Designing a minibinder against 3-isopropylmalate dehydratase small subunit

The site on the small subunit of 3-isopropylmalate dehydratase posed a problem of mixed chemistry. Leucine, isoleucine and aromatic side chains lay beside arginines and acidic residues, so a binder had to cover nonpolar surface while accommodating the neighboring charges.

Target sequence: MMRGRVHKYARDNIDTDVIIPGPYLKIMDHNELAKHAMEGIDREFVKKVKKGDFILAGRNFGCGSSREHAPIALSYAGISAVLALSFARIFYRNAVDGAYLLPIEIGEDAYNEIEDGDELEIDIERNEVRNISKGKVYAMKPFPPLIKRIVDAGGLFNYTPE

Starting binder, 77 residues: KVREIFREEAEKDPDMKELLELYEKGEGKSEEEEDLGIVLEMIENKYGESEEDYEETIKAFLRAVLKEFREIKRRRQ

Co-folded model of the target and the binder:
Amino acid sequence: MMRGRVHKYARDNIDTDVIIPGPYLKIMDHNELAKHAMEGIDREFVKKVKKGDFILAGRNFGCGSSREHAPIALSYAGISAVLALSFARIFYRNAVDGAYLLPIEIGEDAYNEIEDGDELEIDIERNEVRNISKGKVYAMKPFPPLIKRIVDAGGLFNYTPE
Amino acid sequence: KVREIFREEAEKDPDMKELLELYEKGEGKSEEEEDLGIVLEMIENKYGESEEDYEETIKAFLRAVLKEFREIKRRRQ
């Protein structure tokens, strides 16, 4: 059960340069890297975000070049999940592989109705996104079974297949 | 390195061979088959460049993916 507030960026194609600009990719310390998360769209993001919070975005979140720095920066800034209409495949893979954050696919209803600052509770076992602020519940796309097991283990290196 | 192990396992098991062909195919996958592709890509990226010998771990992962692939096929019958 995950709980936090939404930081809504109602925009498609939020790319990896928006999430973590190129000049910062040399930063080796993940906590220092995280200070620049979402700098391409919201310079106040790192001042507002609290541990456990969520990003809400449109289609193709995490597009552009392949950068593990993107889910790392978001995770170390405190983001536990990104809710989006869809994800770029490489961002999705990097987030799951390292267990940095959950890439949660939602429908148009949740995307349009959830507002910036709303408090959500996410139940990945029931595949539900509950908007506590508005008293509404939305479905999320279930994680595929093997991906779910990798996420529950804490990343690919921590998962022991039978 | 991972791809070579995958090919060796594919020679031993027709379902593994079908899985390899699916993985190398650029189109025509169902959503469930695409999800398996994501896992196979993770395995390749994580273990493909390592100097350490992960052969048995890679085989175990391939069999876990194969189990899911067989389950998908079973549900379609």
């Amino acid at each position: 059960m995950m709980r936090g507030r939404v930081h809504k960026y109602a925009r498609d194609n939020i790319d990896t340069d928006v999430i973590i600009p190129g000049p910062y990719l040399k930063i080796m310390d993940h906590n220092e890297l995280a200070k620049h998360a979402m700098e391409g769209i919201d310079r106040e993001f790192v001042k507002k975000v609290k541990k456990g919070d969520f990003i809400l975005a449109g289609r193709n979140f995490g597009c552009g070049s392949s950068r593990e720095h993107a889910p790392i920066a978001l995770s170390y800034a405190g983001i536990s999940a990104v809710l989006a209409l869809s994800f770029a495949r490489i961002f999705y893979r990097n987030a799951v592989d390292g267990a940095y954050l959950l890439p949660i696919e939602i429908g148009e209803d949740a995307y349009n109705e959830i507002e910036d600052g709303d408090e959500l509770e996410i139940d990945i076992e029931r595949n539900e996104v509950r908007n506590i602020s508005k008293g509404k519940v939305y479905a999320m796309k279930p994680f595929p079974p093997l991906i779910k097991r990798i996420v529950d283990a804490g990343g690919l290196f921590n998962y022991t297949p039978e | 390195k991972v791809r070579e192990i995958f090919r060796e396992e594919a020679e031993k098991d027709p379902d593994m061979k079908e899985l390899l062909e699916l993985y190398e195919k650029g189109e025509g996958k169902s959503e469930e088959e695409e999800d398996l592709g994501i896992v196979l890509e993770m395995i390749e990226n994580k273990y493909g460049e390592s100097e350490e010998d992960y052969e048995e771990t890679i085989k175990a992962f391939l069999r876990a993916v194969l189990k899911e692939f067989r389950e998908i096929k079973r549900r379609r019958q």

All structures and binding changes here were predicted by computation, and none was confirmed by measurement. The binder met the target through its helices 3 and 4. A script chose the replacements and applied each set to the working design, meaning the best one so far.

1. Against the starting design, the V39E/Y47V variant lost heavily on predicted affinity and was dropped. On binder helix 3, Val39 had rested against target Leu146, Ile147 and Ile150, and Tyr47 against target Phe157. The variant gave no reliable model of the complex. Burying a carboxylate among aliphatic side chains was a likely cost, though removing the aromatic ring may also have mattered.

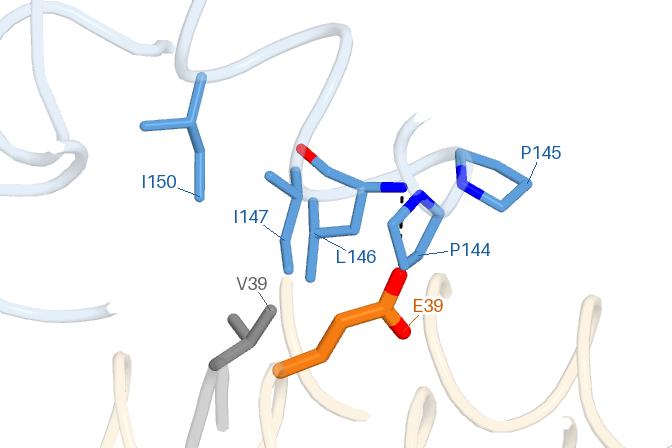
V39E near target Leu146, Ile147 and Ile150, with the old side chain gray, the new one orange and target residues blue. Each close-up shows one of several predicted models, with close polar atoms joined by dashes; a bond that most other predictions lack is treated as absent in the text.

2. Relative to the working design, D35I, V39A and V65I seemed to strongly disfavor complex formation in the model and were discarded. Binder Asp35 had touched target Pro144, while Val39 and helix 4's Val65 had shared target Leu146. Alanine may have left the nonpolar patch underfilled, but no dependable bound structure emerged to check this.

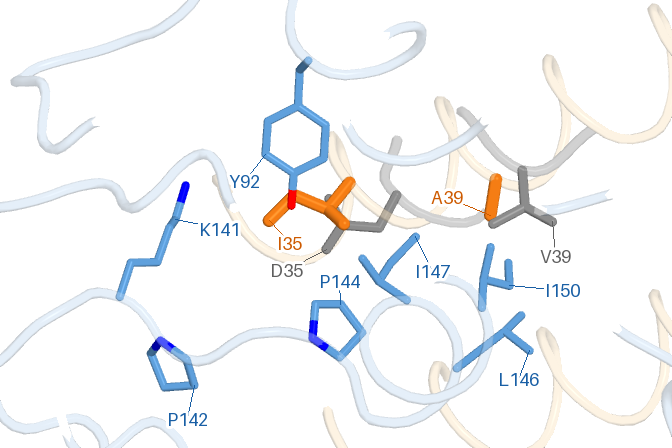
D35I and V39A beside target Pro144, Leu146, Ile147 and Ile150.

3. In the calculations, E34Y with I38F appeared to compromise binding severely, and neither was kept. On helix 3, Glu34 had formed a salt bridge and a backbone hydrogen bond with target Arg89, and Ile38 had nestled among target Arg89, Tyr92, Arg93 and Ile147. The variant could not be placed with confidence, perhaps because tyrosine removed a charge partner and phenylalanine fitted poorly.

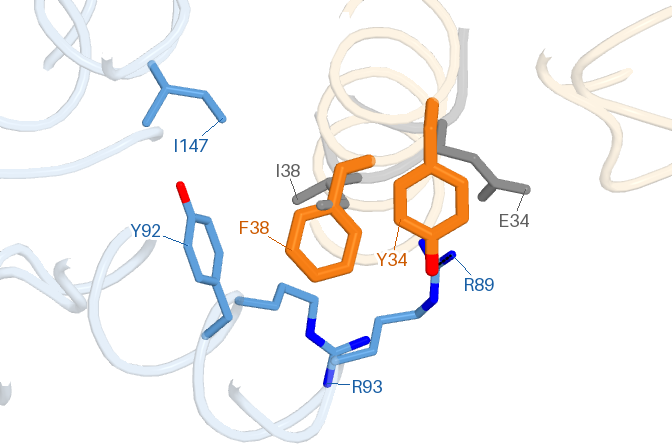
I38F and E34Y with target Arg89, Tyr92, Arg93 and Ile147.

4. The helix 3 replacements E34Y and M42V in the binder greatly weakened predicted binding and were rejected. Met42 had lain against target Arg93, Val96 and Asp97, which a short, branched valine might not reach. The charge facing target Arg89 was also removed again, and the bound arrangement became uncertain.

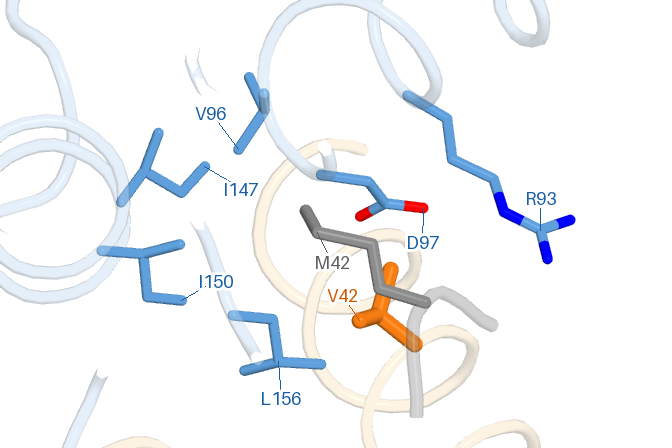
M42V near target Arg93, Val96 and Asp97.

5. Against the working design, the E31Q/M42F variant lost badly on computed affinity and was set aside. Glutamine could not preserve the salt bridge from helix 3's Glu31 to target Lys141. Phenylalanine kept position 42 nonpolar but may have been too rigid for methionine's space. With no trustworthy complex, neither explanation could be checked.

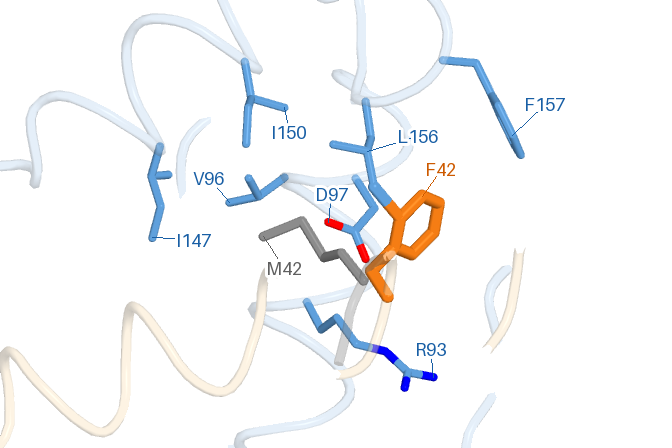
M42F among target Arg93, Val96, Asp97 and Leu156.

6. Relative to the working design, M42E and N45Q seemed to sharply disfavor the modelled complex and were not retained. No convincing binding mode remained. Asn45 on helix 3 had only grazed target Arg93, so the likelier problem was Glu42, which would put a negative charge beside target Val96 and the already negative Asp97.

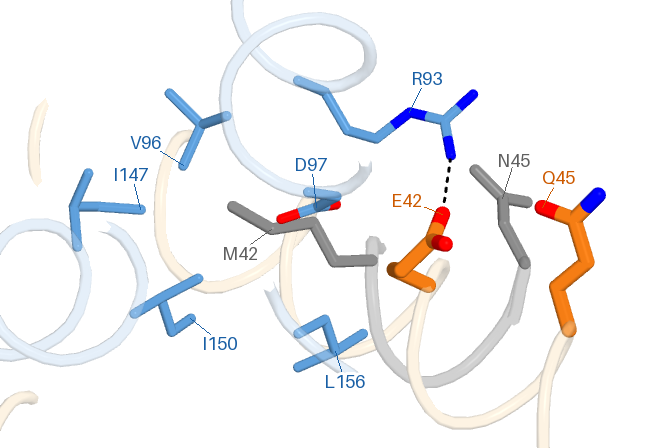
M42E and N45Q beside target Arg93, Val96 and Asp97.

7. By prediction, N45H with Y47F appeared roughly neutral, so the starting design stayed in place. Binder position 45 exchanged a glancing contact with target Arg93 for one with Asp97. Phe47, lacking tyrosine's hydroxyl, no longer held steadily against target Phe157, which suggested that this contact was dispensable in this setting.

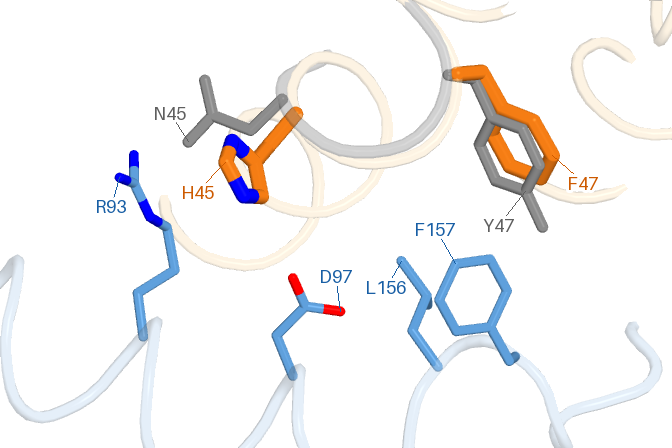
N45H and Y47F with target Arg93, Asp97, Leu156 and Phe157.

8. The triple replacement E34P, I38T and A60S in the binder greatly weakened computed binding and was dropped. Proline removed the charge facing target Arg89 and probably strained helix 3, while threonine offered less nonpolar surface to target Tyr92 and Ile147. On helix 4, Ala60 had touched target Pro161. The variant's placement was too uncertain to assign new contacts.

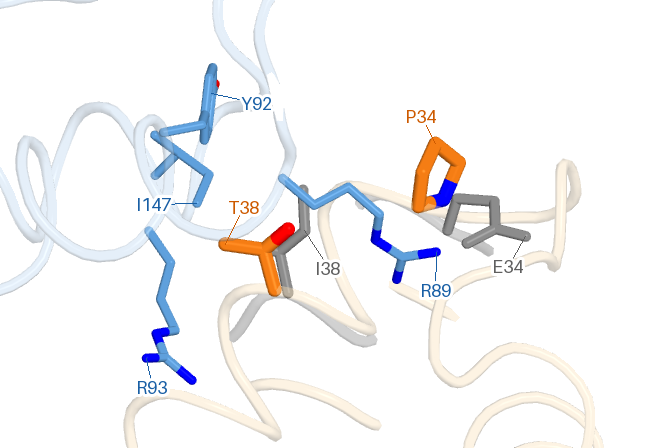
I38T and E34P near target Arg89, Tyr92, Arg93 and Ile147.

9. Against the working design, the E34D/I38W variant lost by a wide margin on predicted affinity and was discarded. Aspartate kept the charge but shortened the reach toward target Arg89, and tryptophan may have overfilled the space by target Tyer92 and Ile147. Both ideas remained inferences, since no reliable complex was obtained.

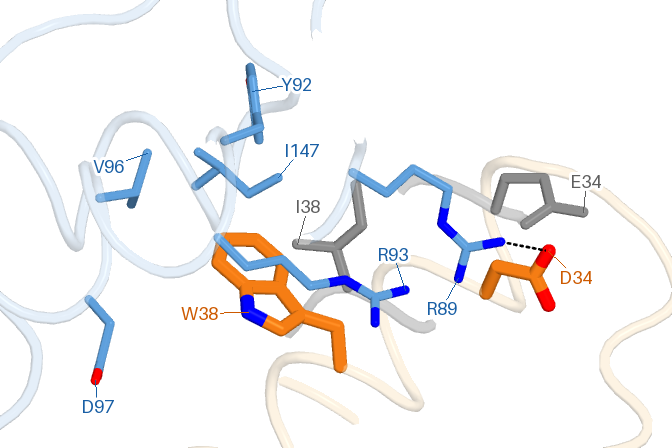
I38W and E34D among target Arg89, Tyr92, Arg93 and Ile147.

10. Relative to the working design, A60Y and A64W seemed to disfavor complex formation in the model and were not kept. Both helix 4 residues gained contacts: Tyr60 lay against target Pro161 and Glu162 and hydrogen-bonded to their backbone, while Trp64 covered target Leu146, Arg149 and Tyr159. However, binder Val39 lost target Ile147, and Val65 lost target Leu146. The large rings may have pried the existing packing apart.

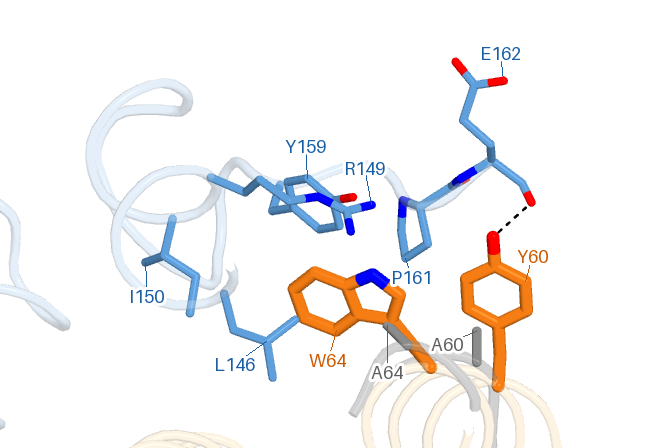
A64W and A60Y with target Leu146, Arg149, Tyr159, Pro161 and Glu162.

11. In the calculations, I38M, N45H and F61H appeared to boost binding greatly, and this variant became the working design. Met38 kept isoleucine's partners, and His61 on helix 4 kept phenylalanine's contacts with target Leu156, Tyr159 and Pro161. His45 now leaned on target Arg93 and hydrogen-bonded to Asp97. Elsewhere, binder Tyr47 gained target Leu156 and Ala64 gained target Pro161, while Glu41 lost its salt bridge to target Arg93. Flexible methionine and the new hydrogen bond may have improved the seating, but no replacement was isolated, and N45H had earlier been part of a tie.

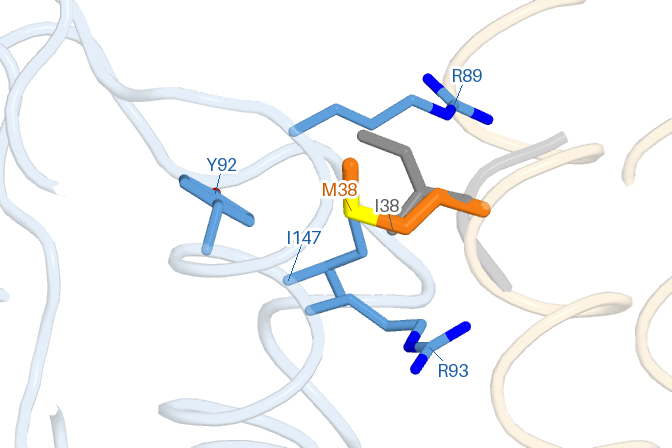
I38M among target Arg89, Tyr92, Arg93 and Ile147.

12. The helix 3 replacements M38E, H45Q and Y47V in the binder severely weakened predicted binding compared with the new working design and were rejected. They put a charge where methionine had met target Tyr92 and Ile147, removed the histidine bonded to target Asp97, and shrank the side chain covering target Leu156 and Phe157. Any of these could explain why no credible complex emerged.

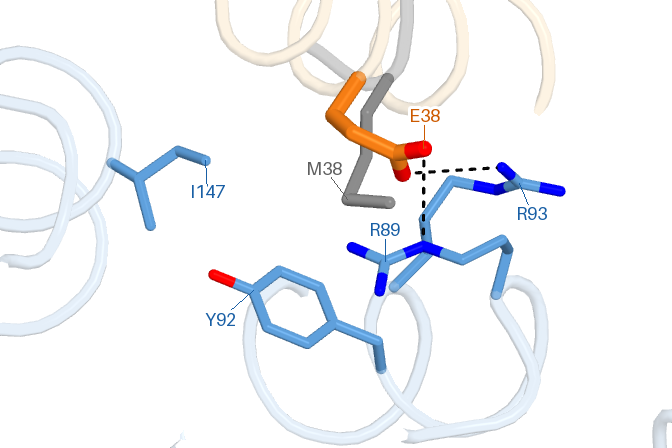
M38E near target Arg89, Tyr92, Arg93 and Ile147.

13. Against the working design, the E41D/V65F variant lost heavily on modelled affinity and was dropped. On helix 3, Asp41 paired with target Arg93 instead of Arg89, while Phe65 still touched target Leu146. Binder Glu34 also lost its salt bridge to target Arg89, and His61 and Ala64 lost target Leu156 and Pro161, respectively. Binder Ile43 gained target Leu156, but binder Glu49 came near the like-charged target Glu68. Together these changes suggested an unfavorable shift across the interface.

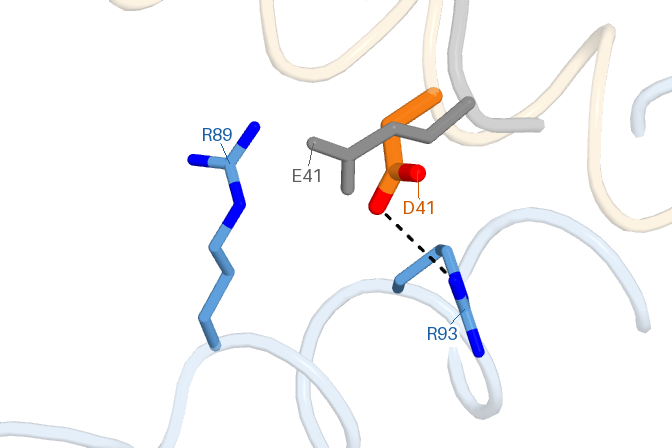
E41D beside target Arg89 and Arg93.

14. Relative to the working design, M42E, H61I and E68Y seemed to strongly disfavor the predicted complex and were discarded. Glutamate at 42 again risked repelling target Asp97. Isoleucine removed the ring lying against target Tyr159 and Pro161, and tyrosine replaced the binder's Glu68, which had touched target Leu146 from helix 4. The resulting geometry was too uncertain to interpret.

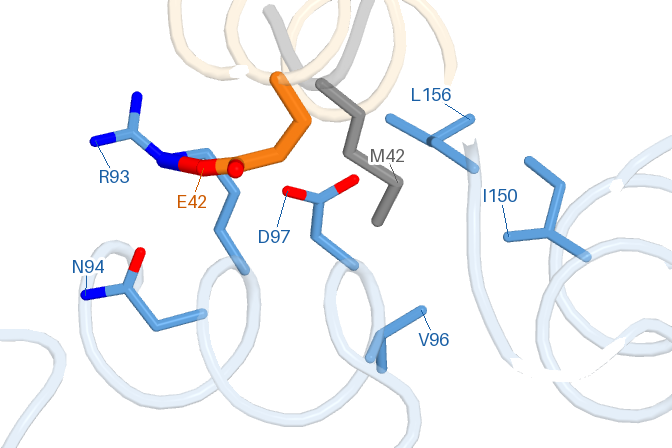
M42E with target Arg93, Val96 and Asp97.

15. By prediction, A60V, A64I and E68Q appeared to compromise binding severely, and none was carried forward. Val60 and Ile64 still met target Pro161, whereas Gln68 left target Leu146 and only brushed Pro145. Binder His45 lost its packing against target Arg93, and Tyr47 lost target Leu156. The branched side chains may have acted as wedges, although these modest contact changes did not fully explain so large a drop.

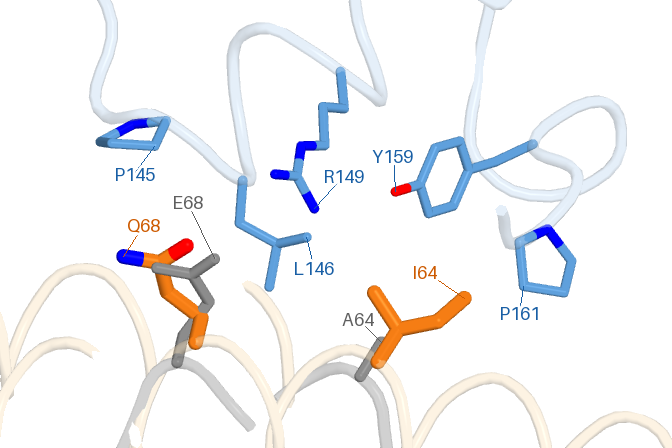
A64I and E68Q near target Pro145, Leu146, Arg149 and Pro161.

16. The triple replacement D35M, M42Y and H61M in the binder greatly weakened computed binding and was set aside. The old side chains had touched target Pro144, the surface around Val96 and the loop around Tyr159, respectively. No dependable complex remained. A poor fit for a ring at 42 would agree with variant 5, but the other replacements could also have contributed.

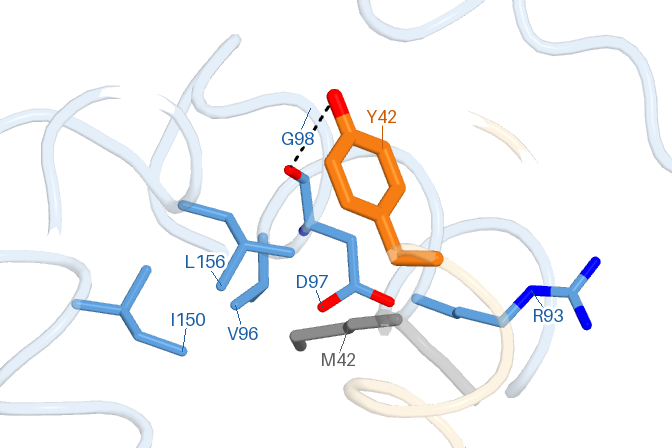
M42Y among target Arg93, Val96, Asp97 and Leu156.

17. Against the working design, the K46I/K67R variant won on predicted affinity and took its place. On helix 3, Ile46 kept lysine's contacts with target Asp97, Leu156 and Phe157, plausibly suiting the two nonpolar partners better. On helix 4, Lys67 had made no lasting contact, whereas Arg67 hydrogen-bonded to the backbone of target Glu162. Binder Glu41 also gained packing against target Arg89. Either replacement, or both, could have supplied the gain.

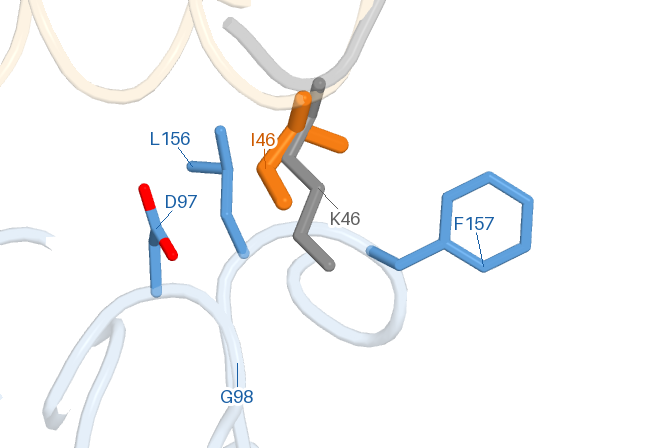
K46I beside target Asp97, Leu156 and Phe157.

18. Relative to that working design, H61R, A64F and E68D seemed to strongly disfavor complex formation in the model and were rejected. Arg61 lay against target Tyr159 and bonded to its backbone but gave up Leu156 and Pro161. Phe64 pressed on target Pro161, which alanine had only skimmed, and Asp68 kept the salt bridge to target Arg149 but lost Leu146. Binder Val39 and Glu41 lost packing against target Ile147 and Arg89, respectively, suggesting that bulk on helix 4 had again disturbed helix 3.

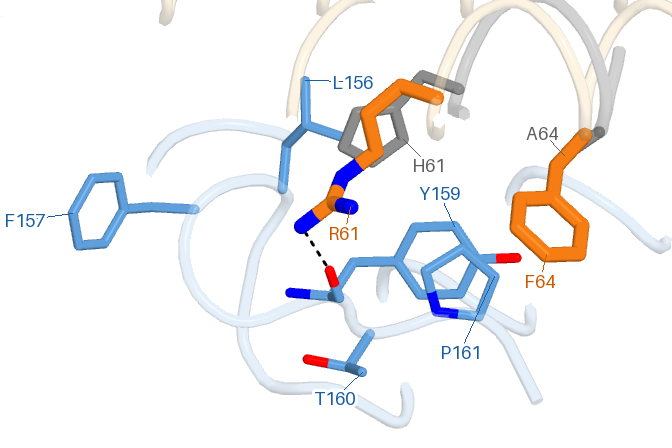
H61R and A64F with target Leu156, Tyr159 and Pro161.

The best design overall was variant 17, which carried I38M, N45H, K46I, F61H and K67R. It was predicted to bind far better than the starting design, and its interface was modelled with confidence.

Final binder: KVREIFREEAEKDPDMKELLELYEKGEGKSEEEEDLGMVLEMIEHIYGESEEDYEETIKAHLRAVLREFREIKRRRQ

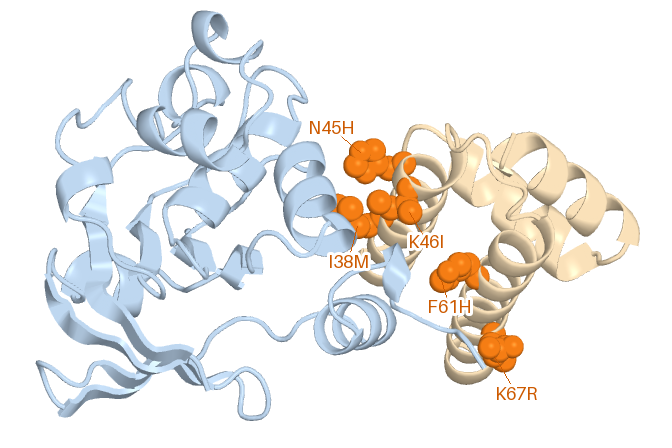
The whole final complex, with the target pale blue, the binder pale orange and side chains that differ from the start as orange spheres.

For this target, the predictions favored a nonpolar, nonaromatic center on binder helix 3: Met38 against target Tyr92 and Ile147, Val39 against target Leu146, Ile147 and Ile150, and Met42 against target Val96. Ile46 and Tyr47 extended that cover over target Leu156 and Phe157. Around it, the favored design paired Glu31 with target Lys141, Glu34 and Glu41 with target Arg89, and binder Glu68 with target Arg149. His45 hydrogen-bonded to the target's Asp97 and Glu68, and Arg67 to the backbone of target Glu162. On helix 4, the predictions favored a compact histidine ring at 61, valine at 65 and alanines at 60 and 64.

They disfavored variants with acids at binder positions 38, 39 or 42, aromatic rings at 38 or 42, smaller side chains in that center, shortened acids facing target Arg89, or extra bulk at 60 and 64. Because every variant combined replacements, these were patterns rather than isolated effects. New contacts tended not to pay when existing packing was lost along the way.